Researcher: A phenylalanine sits among leucines and an isoleucine on a helical face of our target, diadenosine tetraphosphate hydrolase from Alphaproteobacteria. A 65-residue minibinder is modelled against that face.

The target sequence is: MSDFVLDPRLERDSTLLMKLGLCQLRLMEDGRWPWVLLVPQRSGISEIFDMTPLDQTMLTFETAIAAKALKQATGCLKINMGALGNQVRQFHLHLIARNDGDPAWPGPVWGHGQASPWNRDARTDFTERLLEAL

The starting binder is: ITPEQILFFLLVFLKQAPNLTKEEKEDFVGTFKLMMKHARKDHTGEKLQKIFDKLEEIQDKLMEQ

How do the two meet?

Modeller: Every structure and outcome here comes from computing and comparing predicted complexes, with nothing measured. The binder's first helix lies along target L54, T57, M58 and F61. Its second helix reaches target I65 and L134 and forms salt bridges with target K19, R42 and K68. Each candidate is made from the best design so far, the incumbent, and judged against it.

Researcher: Binder E23, in the second helix, rests against target S2 and hydrogen-bonds to it. What does E23N do?

Modeller: The swap is predicted to be tolerated, with no gain, so the starting design remains the incumbent. N23 only grazes target M1 and S2, which suggests that the hydrogen bond to this end of the target is worth little.

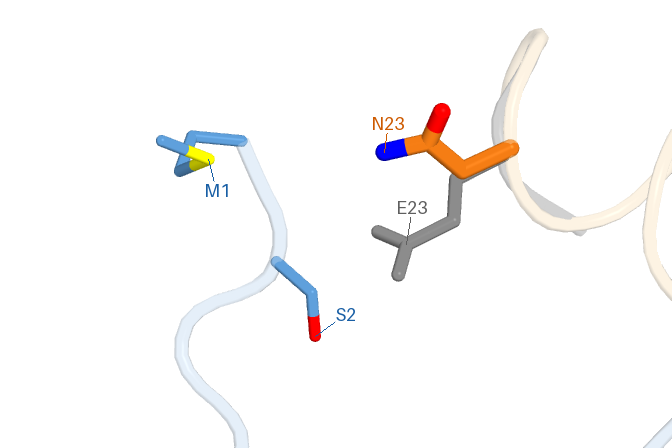
E23N near target M1 and S2, with the old side chain in gray, the new one in orange and target residues in blue. Only one of the repeated predictions is pictured each time, with dashes for its possible hydrogen bonds; some don't hold up in repeat predictions, and the text doesn't count them.

Researcher: In the first helix, binder Q5 lies against target F61. How does Q5N fare?

Modeller: It is predicted to improve binding, and this candidate becomes the incumbent. N5 still touches F61, and binder I1 now reaches that ring too, while binder F9 loses it. A side chain shorter by one carbon may let the start of the binder settle more closely around the ring.

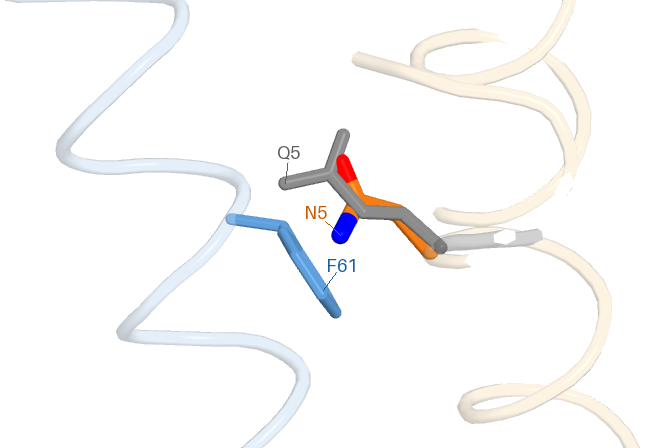
Q5N beside target F61.

Researcher: Binder K37, in the second helix, hydrogen-bonds to the backbone of target L134. What about K37Q?

Modeller: That candidate scores below the incumbent. Q37 keeps the hydrogen bond, and binder D27 gains a contact with target G21, so the contacts alone don't explain the drop. L134 ends the target chain, and a positive charge may suit its terminal carboxylate better than a neutral amide does.

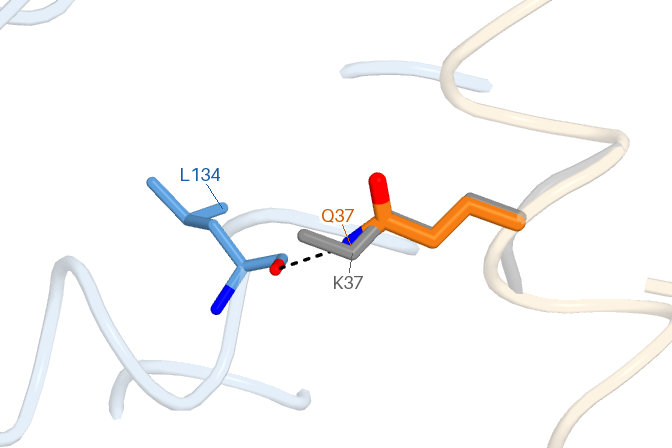
K37Q beside target L134.

Researcher: F13V puts a small branched side chain in the first helix, where the binder's ring touches target L54. What happens?

Modeller: Predicted binding is about unchanged, and F13 stays. V13 still reaches L54. Binder Q16 loses its packing against target P53 and L54, while binder D27 meets target G21 and binder E24 is no longer near the like-charged target D55. These shifts may offset each other, and an aromatic ring seems optional here.

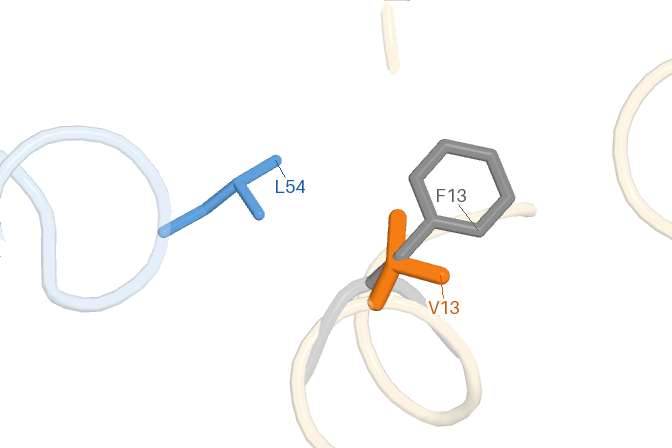
F13V next to target L54.

Researcher: Binder N5 contacts target F61. What if it becomes hydrophobic, with N5L?

Modeller: The candidate is predicted to bind more weakly. L5 touches F61 and binder F9 regains the ring, but binder I1 loses it and binder F8 leaves target T57. Leucine would ordinarily suit an aromatic neighbour, but its extra bulk may disturb the surrounding fit.

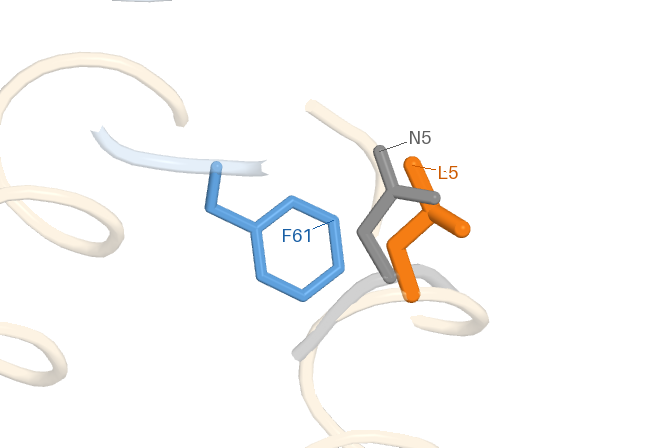
N5L with target F61.

Researcher: Binder I1, in the opening loop, touches target F61 and I65. What does I1V give?

Modeller: It is predicted to impair binding. V1 keeps I65 but no longer meets F61. Valine is one carbon smaller and probably cannot span both hydrophobic side chains.

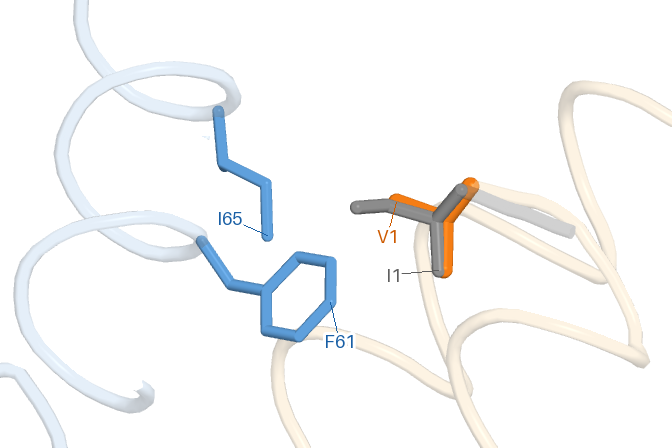
I1V near target F61 and I65.

Researcher: In the second helix, binder H38 nestles against target I65 and L134. How about H38Y?

Modeller: That swap is predicted to be severely damaging. The model cannot place the binder reliably, so there are no new contacts to interpret. One possibility is that tyrosine's larger ring and hydroxyl do not fit the space that histidine occupies.

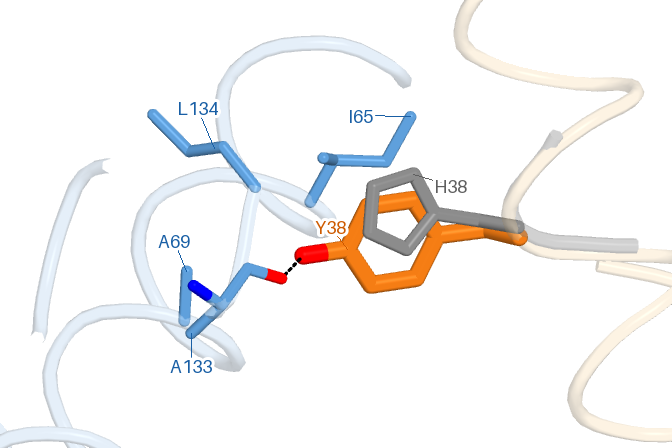
H38Y with target I65, A69, A133 and L134.

Researcher: Back to binder K37 and its hydrogen bond to the target's L134 backbone. What does K37R do?

Modeller: It scores about level with the incumbent, so lysine stays. R37 makes the same hydrogen bond. Lysine, arginine and glutamine all make it, yet only the neutral one falls behind, which points to positive charge as the useful feature.

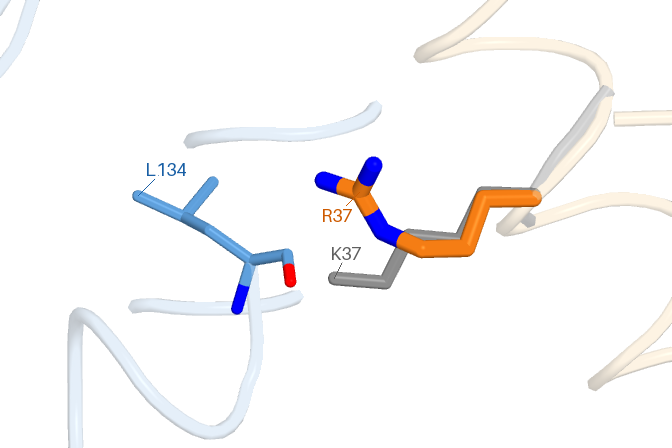
K37R beside target L134.

Researcher: N5E would put an acid where the binder's asparagine meets target F61. What is the prediction?

Modeller: The candidate is far less likely to bind, by the model. E5 still touches F61, and binder F8 loses target T57, a small change for so large a drop. The likely cost is holding a longer, charged side chain against a nonpolar ring, where it would have to shed some water.

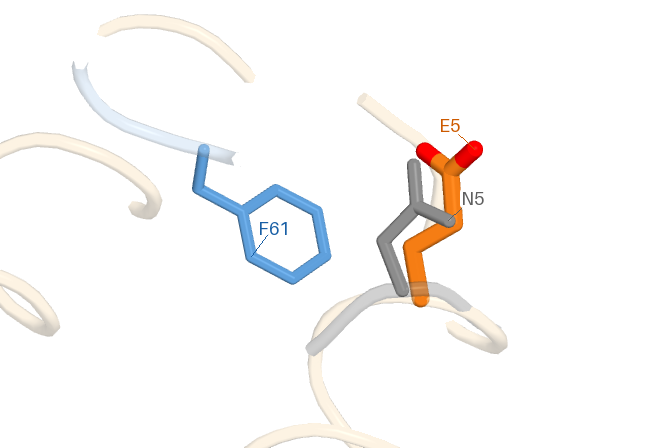
N5E with target F61.

Researcher: In the incumbent, binder E23 leans on target S2. What if E23G removes the side chain altogether?

Modeller: The removal is predicted to be tolerated, though it is not carried forward. G23 has no persistent contact with the target, and binder E24 is no longer close to target D55. With asparagine and glycine both acceptable, position 23 appears to contribute little.

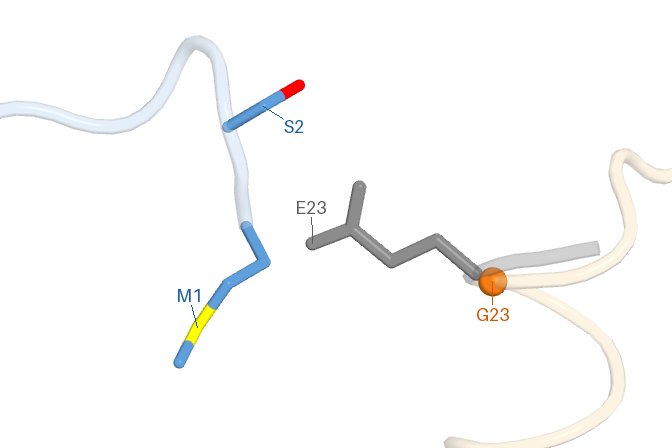
E23G near target M1 and S2.

Researcher: Binder M35 reaches target F61 from the second helix. How does M35I compare?

Modeller: The two score about the same, and methionine stays. I35 holds the F61 contact and binder F9 regains it, while binder F8 loses target T57 and binder E24 parts from target D55. An aliphatic side chain of similar size seems able to do the same job.

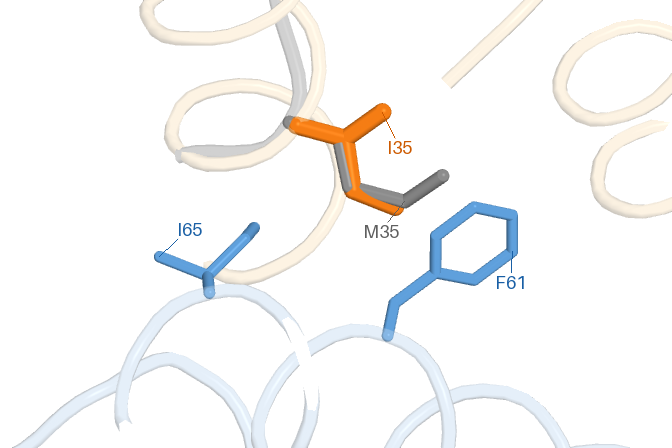
M35I with target F61 and I65.

Researcher: And N5I, at the binder asparagine that lies against target F61?

Modeller: Weaker binding is predicted. I5 touches the ring, but binder I1 loses F61, binder F8 loses target T57 and binder F9 loses target L54. As with leucine, the direct contact survives while its neighbours suffer. Asparagine outranks glutamine, glutamate and both hydrophobic residues, so the position seems to favor a short, neutral, polar side chain.

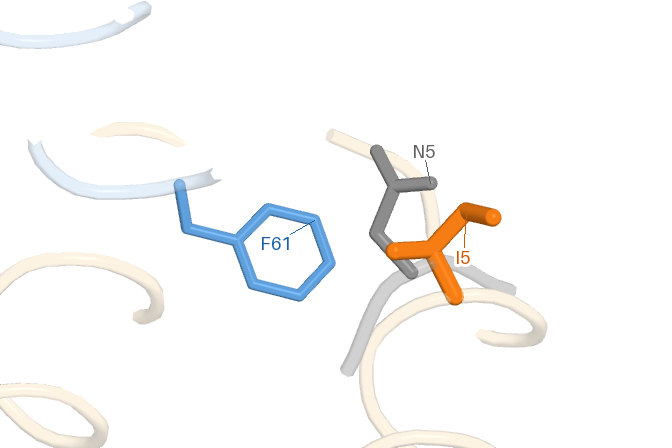
N5I beside target F61.

Researcher: The binder's own L20, in the loop between the first two helices, touches target L54. What does L20W do?

Modeller: It is predicted to impair binding greatly. No dependable arrangement of the complex emerges, so any reason is tentative. Tryptophan may be too large for the place where binder V12, F13, Q16 and L20 gather around L54.

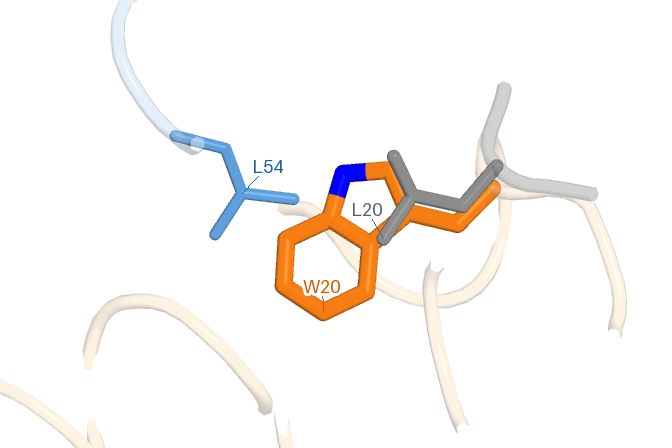
Binder L20W near target L54.

Researcher: M35F would set a ring where the binder's methionine meets target F61. How does that fare?

Modeller: It scores far below the incumbent. F35 contacts F61, as does binder F9, but binder N5 loses the ring and binder I1 loses both F61 and target I65. Since isoleucine is tolerated here, the rigid, bulkier ring probably crowds the start of the binder off the target.

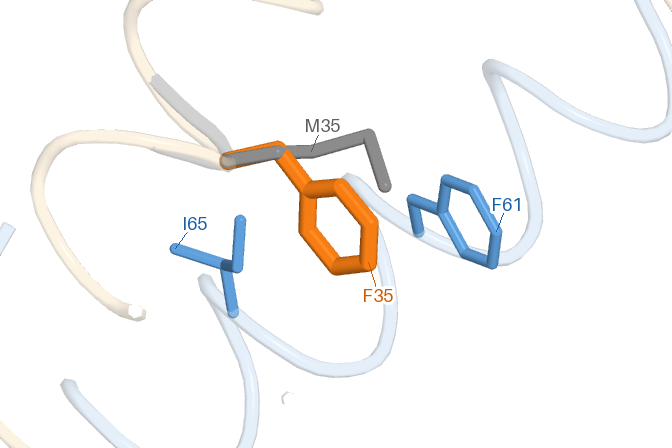
M35F with target F61 and I65.

Researcher: Binder F9, in the first helix, lies across target L54, T57 and M58. What about F9L?

Modeller: The swap is predicted to be advantageous, and the new incumbent carries Q5N+F9L. L9 itself touches only T57. However, binder V12 now reaches target P53, and binder Q16 recovers a hydrogen bond to the target's L54 backbone that the starting design also has. The smaller side chain may let the far end of the helix seat better, outweighing its own lost contacts.

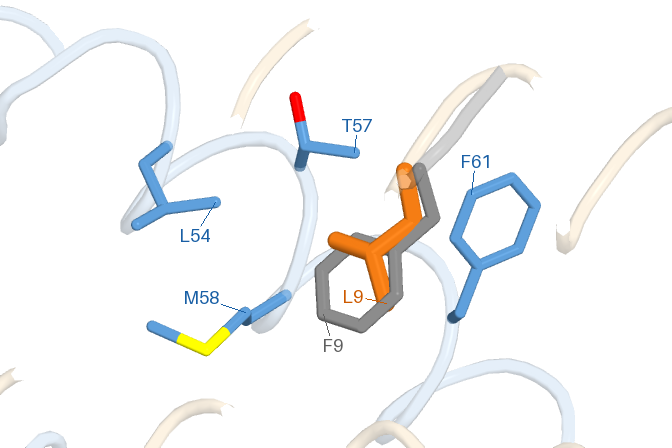
F9L among target L54, T57, M58 and F61.

Researcher: Binder A39, in the second helix, makes no lasting contact with the target. What does A39G do?

Modeller: It makes no appreciable difference to predicted binding, and alanine stays. G39 doesn't engage the target either. Glycine tends to loosen helices, but no such cost is evident here.

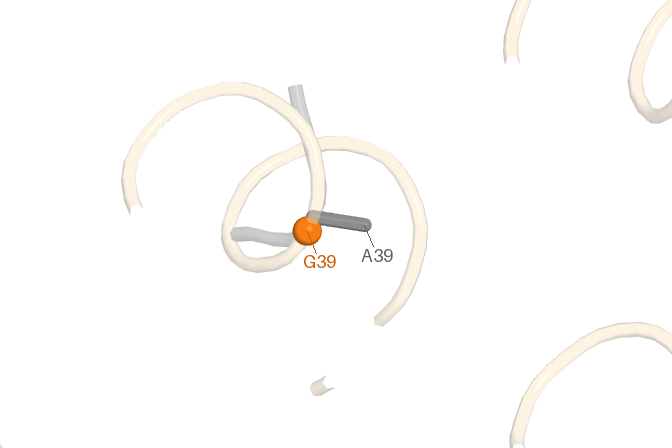
A39G, with no target residue close enough to be drawn.

Researcher: Further along that helix, binder K41 just brushes target A133. What happens with K41F?

Modeller: By the model, this candidate is less likely to bind. F41 finds no stable partner on the target, and the salt bridge from binder D42 to target K68 disappears, although binder K37 gains packing against target L134. Losing that bridge may explain the drop, and the lysine's charge might also suit the nearby end of the target chain.

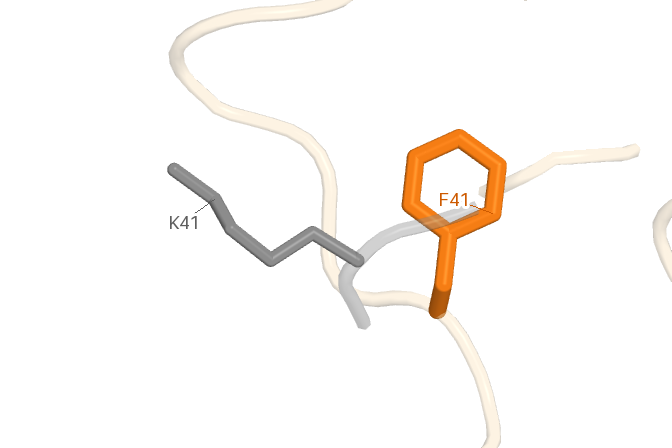
K41F, with the old binder laid onto the new pose and no target residue close enough to be drawn.

Researcher: Binder Q16, in the first helix, touches target P53 and L54 and hydrogen-bonds to the L54 backbone. How does Q16L do?

Modeller: It is predicted to be damaging, so glutamine stays. L16 keeps contact with L54 but loses P53 and the hydrogen bond. Binder V12 also loses P53, while binder L9 gains target M58. The amide probably pins this end of the helix to the target backbone, which a leucine side chain cannot do.

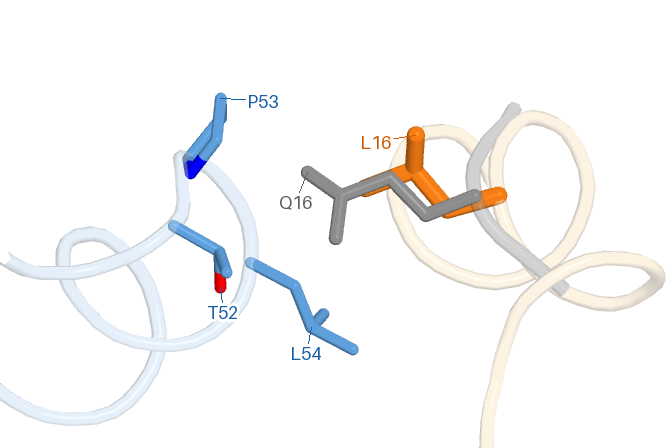
Q16L near target T52, P53 and L54.

Researcher: Which design comes out best overall?

Modeller: The one carrying Q5N+F9L. It scores far above the starting design, and its interface is predicted with confidence.

Its sequence is: ITPENILFLLLVFLKQAPNLTKEEKEDFVGTFKLMMKHARKDHTGEKLQKIFDKLEEIQDKLMEQ

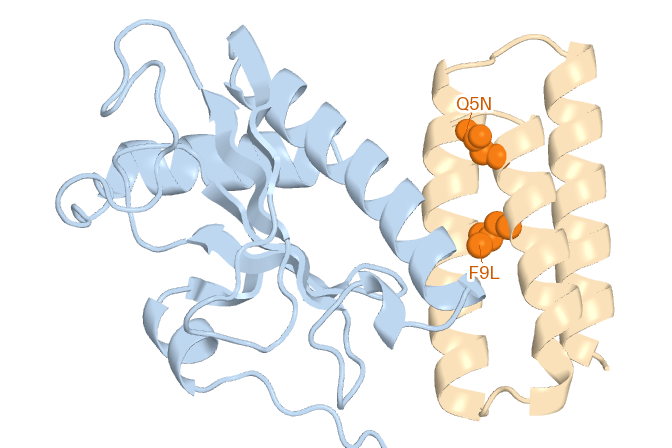
The whole final complex, with the target in pale blue, the binder in pale orange and the side chains changed by Q5N+F9L as orange spheres.

Researcher: So what does this target want from a binder?

Modeller: The predictions favor close, uncrowded cover of its hydrophobic patches. Around target F61, that means the reach of isoleucine at binder position 1, a short neutral amide at 5, and methionine or isoleucine at 35. Around target P53, L54 and T57, they favor leucine over phenylalanine at binder position 9, a hydrogen-bonding glutamine at 16 and leucine at 20, with either phenylalanine or valine at 13. Near target I65 and L134, they favor histidine at binder position 38 and a positive charge at 37.

The modelled interface also keeps polar links from binder D27 to target K19 and R42, from binder T31 to target E62 and the L22 backbone, and from binder D42 to target K68, though no swap tests those binder residues directly. Binder positions 23 and 39 appear permissive.

The predictions argue most strongly against large aromatics at binder positions 20, 35 and 38, and against glutamate at 5. They also disfavor leucine or isoleucine at 5, valine at 1, leucine at 16, glutamine at 37 and phenylalanine at 41. Both retained swaps make a side chain smaller while its neighbours gain contacts, so judge a swap by how the whole binder settles around it.